The target is the RRM domain of the U1 small nuclear ribonucleoprotein 70 kDa from Dictyostelium discoideum.

Target sequence: KTIFVSRISYKTTQQKLEFEFGQFGPIKSLFLVKDSNNPEKHTGYAFIEFERERDMKAAYKQADGMKIDDRRIVVDIERG

Starting antibody Fv, with its heavy chain (HC) and light chain (LC) each numbered sequentially: VH: QVQLQESGPGLVKPSQTLSLTCSFSGFSLTDPYGLDGWIRQPSGKGLEWLAYIDQFDMKFYNPSLKSRLTISKDTSKNQVSLKITSVTAADTAVYFCARDEDLIIVYWGQGTLVTVSS VL: DIQMTQSTSSLSASVGDRVTITCRASQRIEWGLAWYQQKPGKAVKLLIYYISNLQSGVPSRFSGSGSGTDYTLTISSLQQEDFATYFCQQRRGYTLTFGQGTKLEIK

The predicted pose of the binder on its target:
């Protein structure tokens, strides 16, 4: 039930991502990956787990290429 | 001015590992939001994307080839490298390095031919 | 994966002609469609990105259009330097796929 989101603007906060992706349904967890060399910044990558699989599939299908903070993001399905 | 230059072996024997290097100038591999990588064109066939790497060493591979591909970078030399294991004649192609900006392949190298032949 | 089909592998035309090259996707494309020009001995050149946006430095005779699964590249008045092979390319997530190419030849 997890999507991989990338190319996230450095201006974009976790709260902004929760707002944007929460419109597809309730979010179980969101992990915005921090830059190990500069922990005050994120890497532009996030993992978003939805409560329901149908909402994850909706986000996967509809959110790829969406603009957040003037930057087009990439959405793919997380694979182990 | 942006330039991408491929360097490769020319000829590789079947079952061996093909190694390619791309040297970049006009930008840094540490610049944000860029993807750098490789696309190939077998003779008489279309283009096939192989792999990308970003500033954080995140790697993205063509799923059909992933088990045989390794992409890496050397930021101090501004170089990106690709290895393809267990090559066959099907891997004979012109190999291009490429720079993707904002989800658009903006810069391509000239290409280098690699032939897999015994 | 979304497959891209360019049903015409070769097209003959004369200087001054209006030329249309088509590309069909196996699934809907939302945004990530681009067109490239390839000439022997030269680096591949981006022409059109995000379906219809003209890349800087590309002559205005090139235009892109389409929606859903059907996309076109149009050259409004063919010039001598436009004889080349043209590829469409789609992106979904990080996966890129290309059409097989359409070679535009002098008639």
């Amino acid at each position: 039930k997890t999507i991989f989101v990338s190319r996230i603007s450095y201006k974009t906060t976790q709260q902004k991502l929760e707002f944007e992706f929460g419109q597809f349904g309730p979010i179980k967890s969101l992990f915005l990956v921090k830059d190990s060399n500069n922990p005050e910044k994120h890497t532009g990558y996030a993992f978003i787990e939805f409560e329901r699989e149908r909402d994850m599939k909706a986000a996967y299908k509809q959110a790829d290429g969406m603009k957040i903070d003037d930057r087009r993001i990439v959405v793919d399905i997380e694979r182990g | 001015q942006v330039q991408l230059q491929e360097s490769g072996p020319g000829l590789v024997k079947p079952s061996q590992t093909l190694s390619l290097t791309c040297s970049f100038s006009g930008f840094s591999l540490t610049d944000p939001y860029g993807l750098d990588g490789w696309i190939r064109q077998p003779s008489g066939k279309g283009l096939e994307w192989l792999a990308y790497i970003d500033q954080f060493d995140m790697k993205f591979y063509n799923p059909s080839l992933k088990s045989r591909l390794t992409i890496s970078k050397d930021t101090s030399k501004n170089q990106v490298s690709l290895k393809i294991t267990s090559v066959t004649a099907a891997d004979t192609a012109v190999y291009f390095c490429a720079r993707d900006e904002d989800l658009i392949i903006v810069y391509w190298g000239q290409g280098t031919l690699v032939t897999v032949s015994s | 994966d979304i497959q891209m089909t360019q049903s015409t592998s070769s097209l003959s035309a004369s200087v001054g002609d209006r030329v249309t090259i088509t590309c069909r996707a196996s699934q809907r494309i939302e945004w990530g469609l681009a067109w490239y020009q390839q000439k022997p001995g030269k680096a591949v050149k981006l022409l059109i990105y995000y379906i219809s946006n003209l890349q800087s430095g590309v002559p205005s005779r090139f235009s892109g259009s389409g929606s859903g699964t059907d996309y076109t590249l149009t050259i409004s008045s063919l010039q001598q330097e436009d004889f080349a092979t043209y590829f469409c390319q789609q992106r979904r997530g990080y996966t890129l796929t290309f059409g097989q190419g359409t070679k535009l030849e002098i008639k």

Every structure and outcome here reflects a model's prediction, and none was measured in a lab.

## Trial 1: HC F56Y

HC F56, in CDR-H2, rested against target D35 and T43, and the change to tyrosine added a hydroxyl to its ring. Carrying HC F56Y, the binder was predicted to bind about as well as the parent sequence, meaning the best design so far.

The tyrosine hydrogen-bonded to target D35 and touched T43 and Y45, while HC D102 lost its salt bridge to target R71. Gain and loss may have canceled out, and the change was not kept.

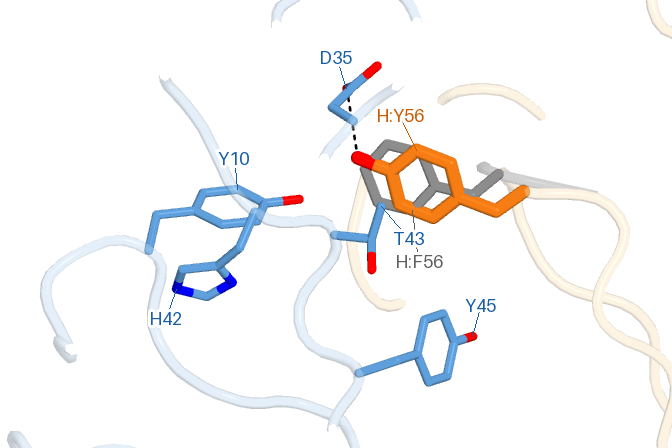
HC F56Y, with the old side chain in gray, the new one in orange, and target residues including D35, T43 and Y45 in blue. Dashes in these pictures mark polar contacts in a single prediction; only those that persist from model to model count as bonds in the text.

## Trial 2: LC R92K

LC R92, in CDR-L3, formed a salt bridge with target D64 and hydrogen bonds to the backbone of target Y60 and V75. Were the binder to take on LC R92K, the model indicated, the result would be no real change in binding.

Lysine lost the salt bridge but stayed against target D64 and bonded to the backbone of Y60 and K61. Another long, positive hydrogen-bond donor apparently served well enough. The parent sequence kept its arginine.

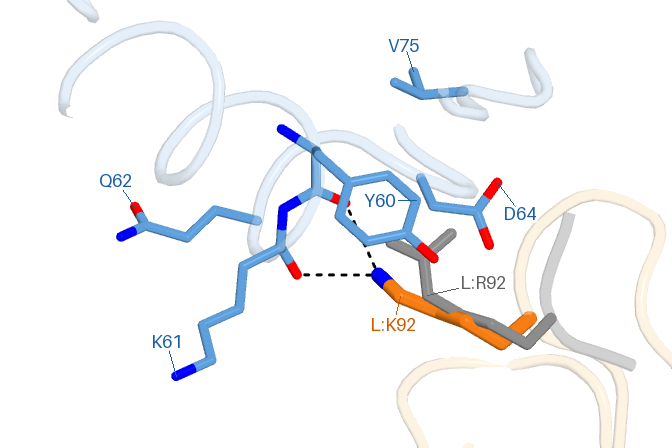
LC R92K with target Y60, K61, D64 and V75.

## Trial 3: LC G93N/Y94R

Two neighbors in CDR-L3 changed together. The backbone of LC G93 had bonded to target D64, while LC Y94 had lain against target F4, S6 and V74 and hydrogen-bonded to S6. The way I read the prediction, LC G93N/Y94R was a non-event for binding.

LC N93 added hydrogen bonds to target Y60 and the V75 backbone, but LC R94 touched only target F4, and LC R92 lost its hold on Y60. One change may have offset the other. Neither was carried forward.

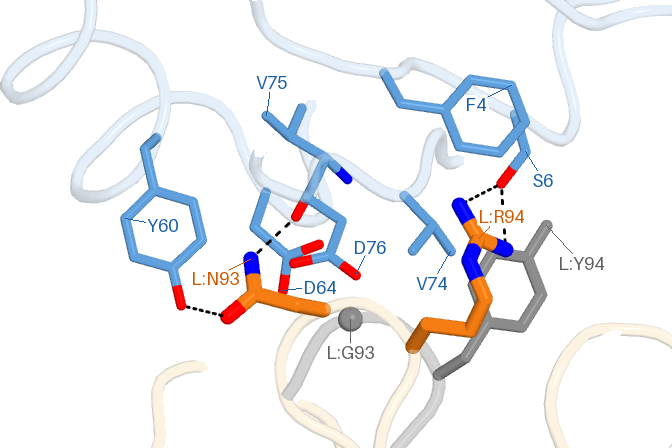
LC G93N/Y94R with target F4, S6, Y60, D64, V74 and V75.

## Trial 4: HC F56N/LC Y94N

Asparagine replaced two aromatic residues: HC F56, which sat against target D35 and T43, and LC Y94, which covered target F4, S6 and V74. Introducing HC F56N/LC Y94N gave an improvement in predicted binding, and this variant became the parent sequence.

HC N56 bonded to the backbone of target T43, and LC N94 bonded to target D76 through both its side chain and its backbone. HC Y33 also picked up contact with target S9. A short amide plausibly suited the acidic D76, though this trial alone could not divide the credit between the changes.

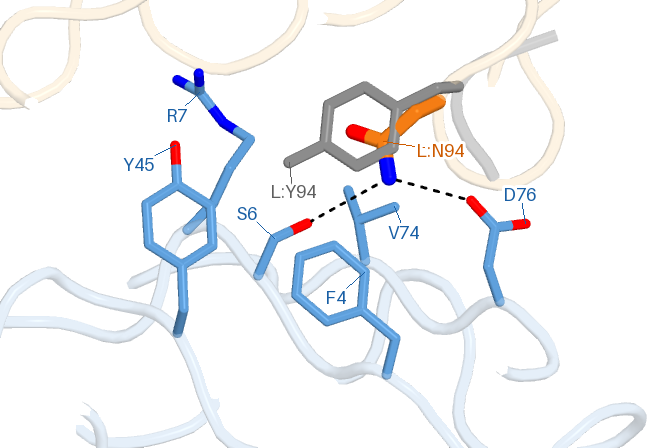
LC Y94N with target F4, S6, V74 and D76.

## Trial 5: HC Y33F/Q55I

HC Y33, in CDR-H1, touched target S9, Y10 and R71 and had hydrogen bonds to R7 and the Y10 backbone. HC Q55, in CDR-H2, also bonded to target Y10. The computed verdict on HC Y33F/Q55I was essentially unchanged binding.

Those hydrogen bonds disappeared and the isoleucine found no lasting partner, but the phenylalanine nestled among target R7, Y10 and R71. The ring at HC 33 may therefore have mattered more than the polar groups. The pair was not kept.

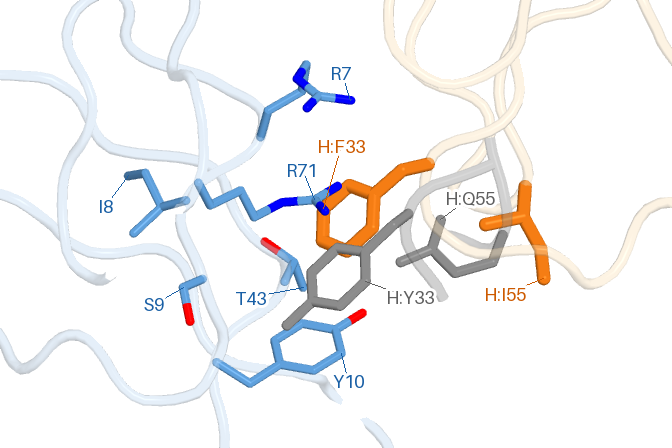
HC Y33F/Q55I with target R7, S9, Y10 and R71.

## Trial 6: HC D54V

HC D54, in CDR-H2, sat against target Y45 and hydrogen-bonded to it. The change put a branched, nonpolar valine there. By the model's reckoning, the HC D54V variant was a weaker binder than the parent sequence, and it was dropped.

The model could not place this variant on the target reliably, so there were no new contacts to read. Valine's side chain cannot accept a hydrogen bond, which made losing the link to Y45 a likely cause.

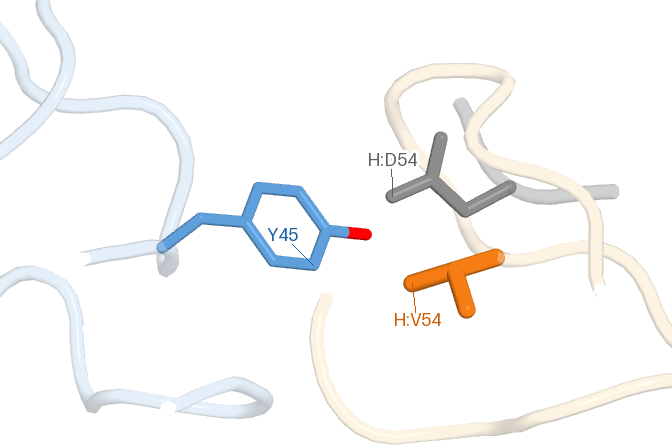
HC D54V with target Y45.

## Trial 7: LC G93N

This time LC G93, whose backbone bonded to target D64, changed on its own. Carrying LC G93N, the binder was about level with the parent sequence in predicted binding.

Asparagine preserved that bond and reached the backbone of target Y60 and V75. Meanwhile, LC R92 traded its bond to the Y60 backbone for one to target K61. The neighbors seemed to be redistributing similar interactions for little net benefit, and glycine stayed.

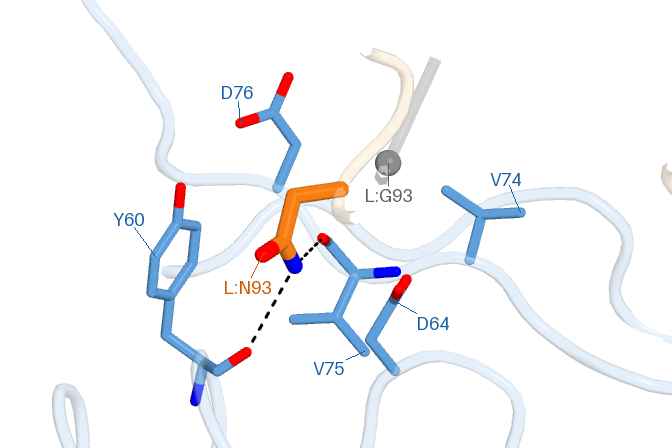
LC G93N with target Y60, D64 and V75.

## Trial 8: HC D102K

HC D102, in CDR-H3, formed a salt bridge with target R71, and lysine reversed its charge. Were the binder to take on HC D102K, the predicted result would be a large loss of binding.

No dependable bound structure emerged, and the change was discarded. The likely trouble was electrostatic: it removed a salt bridge and set a positive charge near target R7 and R71, both positive themselves.

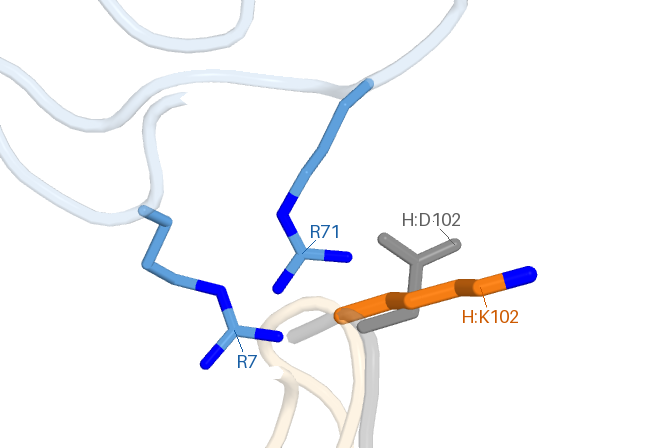
HC D102K, laid onto the parent sequence's pose, with target R7 and R71.

## Trial 9: HC D54Q

HC D54, the hydrogen-bond partner of target Y45, now became glutamine, which is polar but longer and uncharged. As I saw the prediction, HC D54Q was a loss for binding.

Glutamine left Y45 and only grazed target R7. HC D100 also lost its salt bridge to R7, and HC Y33 loosened its hold on target S9 and Y10. With valine also faring worse, the site appeared to need aspartate's combination of short reach and negative charge. Aspartate was retained.

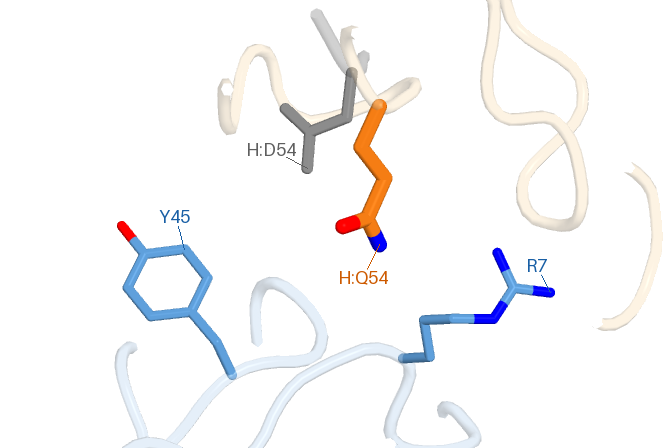
HC D54Q with target R7 and Y45.

## Trial 10: HC Q55T/LC W31A

Both side chains shrank in this trial. HC Q55 had bonded to target Y10, and LC W31, in CDR-L1, had spread across target D64, G65 and R72, bonding to the D64 backbone. Introducing HC Q55T/LC W31A produced no clear shift in predicted binding.

Threonine made no persistent contact, and alanine merely brushed D64. However, LC R91 gained a salt bridge to target D64, and HC D102 exchanged its bridge to target R71 for a bond to the R72 backbone. Such rearrangements may have covered for the missing tryptophan. The parent sequence stood.

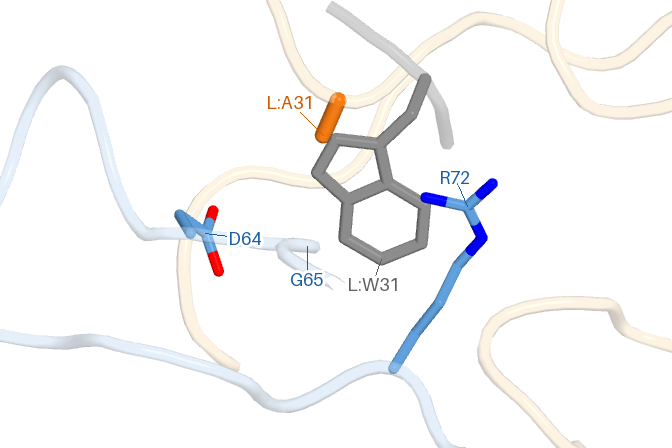
LC W31A with target D64, G65 and R72.

## Trial 11: HC N56Y

HC N56 touched target T43 and bonded to its backbone, and tyrosine put a ring back at this position. The model's verdict on HC N56Y was greatly improved binding, and the variant became the parent sequence.

The ring lay against target D35 and T43, probably covering that loop better than asparagine had, and LC W31 gained contact with target V74. This design differed from the neutral variant of trial 1 only by LC Y94N. That comparison suggested that LC N94 had driven the gain in trial 4, despite the loss of the ring at HC 56.

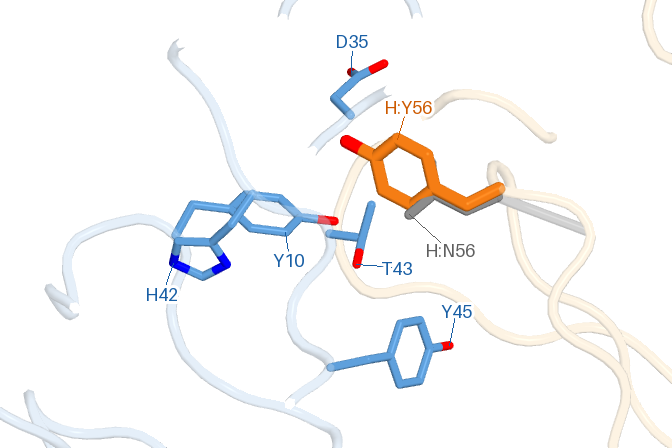
HC N56Y with target Y10, D35, H42, T43 and Y45.

## Trial 12: HC M58L

HC M58, in CDR-H2, leaned on the rings of target F4 and Y45, and leucine kept the position hydrophobic. By the model's reckoning, the HC M58L variant bound more weakly than the parent sequence.

Leucine touched the same target residues, but nearby HC F60 lost contact with Y45. Perhaps the flexible, unbranched methionine let this cluster settle in a way that a branched side chain could not. Methionine stayed.

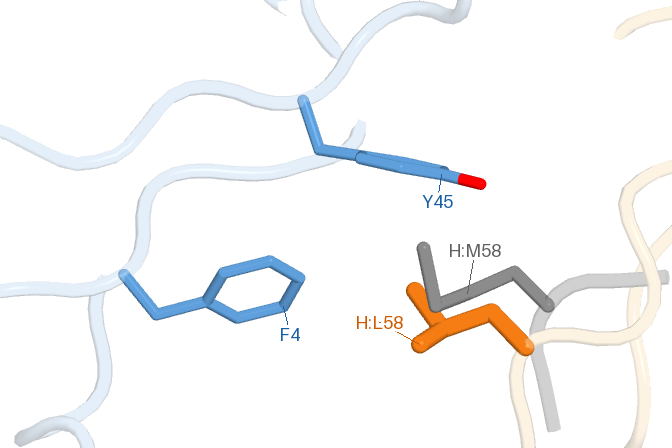
HC M58L with target F4 and Y45.

## Trial 13: HC Y33F

This change removed only the hydroxyl of HC Y33, a residue that touched target S9, Y10 and R71 and bonded to the Y10 backbone. Carrying HC Y33F, the binder was expected to bind much like the parent sequence.

Phenylalanine gave up the hydrogen bond but fitted against target R7, I8, Y10 and R71, and HC D102 gained a salt bridge to R7. As in trial 5, the ring alone seemed sufficient. The change was not carried forward.

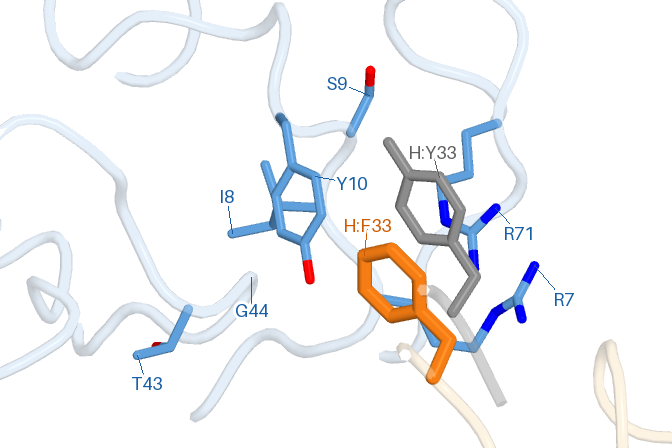
HC Y33F with target R7, I8, S9, Y10 and R71.

## Trial 14: HC G34A

HC G34, in CDR-H1, had no stable contact with the target, and alanine added just a methyl group. Were the binder to take on HC G34A, the modelled result would be an improvement in binding. This variant became the parent sequence.

Alanine did not engage the target either, so the contacts did not explain the gain. One possibility is that it steadied the loop next to HC Y33, since alanine allows fewer backbone conformations than glycine.

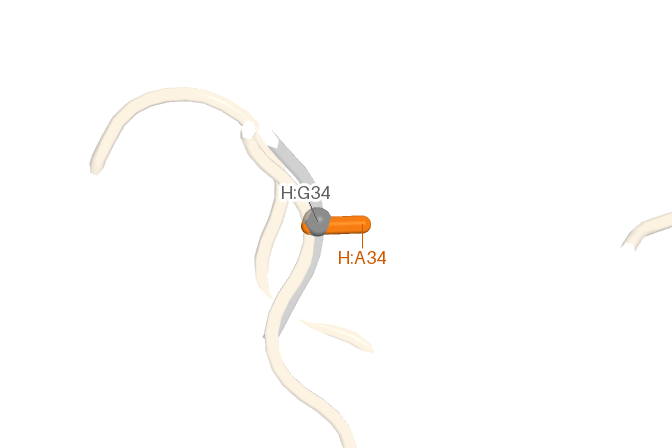
HC G34A, with no target residue near enough to be drawn.

## Trial 15: HC D100Y

HC D100, in CDR-H3, made a salt bridge with target R7, and the change replaced that acid with a bulky, neutral ring. On my reading of the model, HC D100Y was a loss for binding.

Tyrosine found no lasting partner on the target. Elsewhere, HC P32 lost contact with target Y10, and LC W31 with target V74. Gains at HC Y33 and HC Y56 apparently could not make up for these losses and the missing salt bridge, and aspartate was kept.

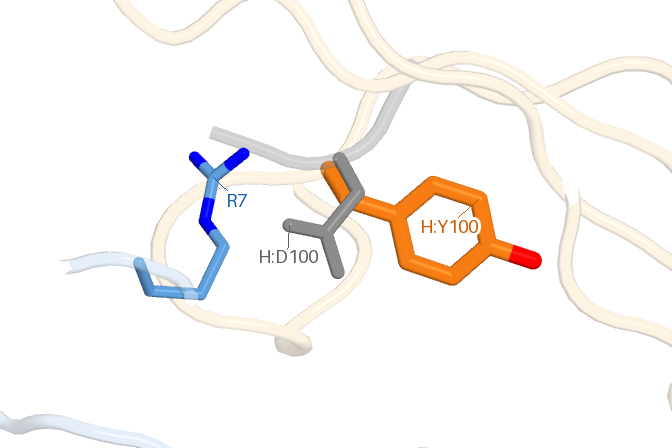
HC D100Y with target R7.

## Trial 16: HC Q55S/LC R92M

HC Q55 bonded to target Y10, while LC R92 paired with target D64 and bonded to the backbone of target Y60 and V75. Introducing HC Q55S/LC R92M brought a steep decline in predicted binding, and the pair was dropped.

Serine had no consistent contact, methionine only rested against Y60, and LC W31 lost a hydrogen bond to D64 and its contact with target V74. Neither change was tested alone. Still, earlier pairs had tolerated losing HC Q55, so the likelier cause was the loss of a positive hydrogen-bond donor at LC 92.

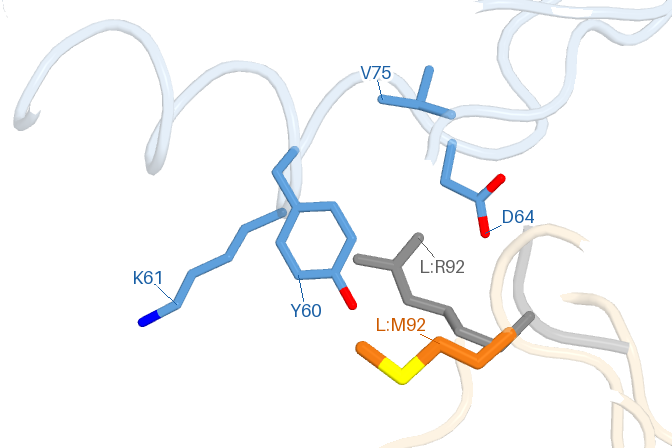
LC R92M with target Y60, K61, D64 and V75.

## The best design and what the target favored

The best design came from trial 14. It carried HC G34A/HC F56Y/LC Y94N relative to the start, and it was predicted to bind far better, with a confidently modelled interface.

Final sequence: VH: QVQLQESGPGLVKPSQTLSLTCSFSGFSLTDPYALDGWIRQPSGKGLEWLAYIDQYDMKFYNPSLKSRLTISKDTSKNQVSLKITSVTAADTAVYFCARDEDLIIVYWGQGTLVTVSS VL: DIQMTQSTSSLSASVGDRVTITCRASQRIEWGLAWYQQKPGKAVKLLIYYISNLQSGVPSRFSGSGSGTDYTLTISSLQQEDFATYFCQQRRGNTLTFGQGTKLEIK

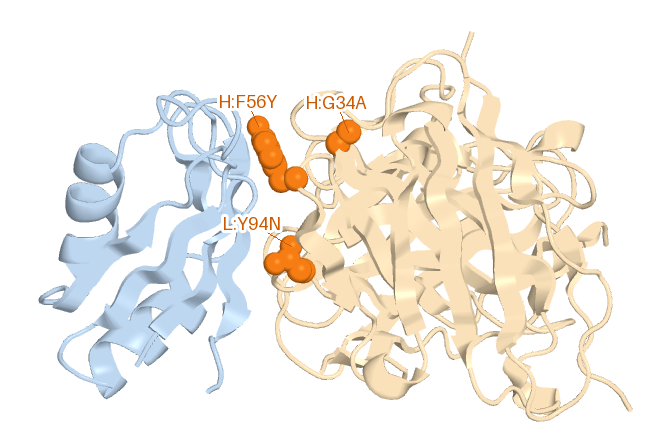
The final complex, with the target in pale blue, the binder in pale orange, and side chains that differ from the start as orange spheres.

The predictions favored complementary charges. Aspartates at HC 100 and HC 102 met target R7 and R71, and a long, positive side chain at LC 92, either arginine or lysine, suited target D64 and the nearby backbone. Around target F4 and Y45, the favored arrangement was aspartate at HC 54 and methionine at HC 58, alongside HC F60, which was never varied.

They also favored an aromatic ring at HC 56 against target D35 and T43, combined with asparagine at LC 94 to bond with target S6 and D76. Either tyrosine or phenylalanine served at HC 33 beside target Y10, and alanine was preferred to glycine at HC 34. HC Q55, LC W31 and LC G93 looked more forgiving, though the first two were changed only in pairs.

The changes to avoid, by these predictions, were removing or reversing the CDR-H3 charges that faced the target's arginines, putting a nonpolar or longer neutral residue at HC 54, using leucine at HC 58 and, probably, making LC 92 nonpolar.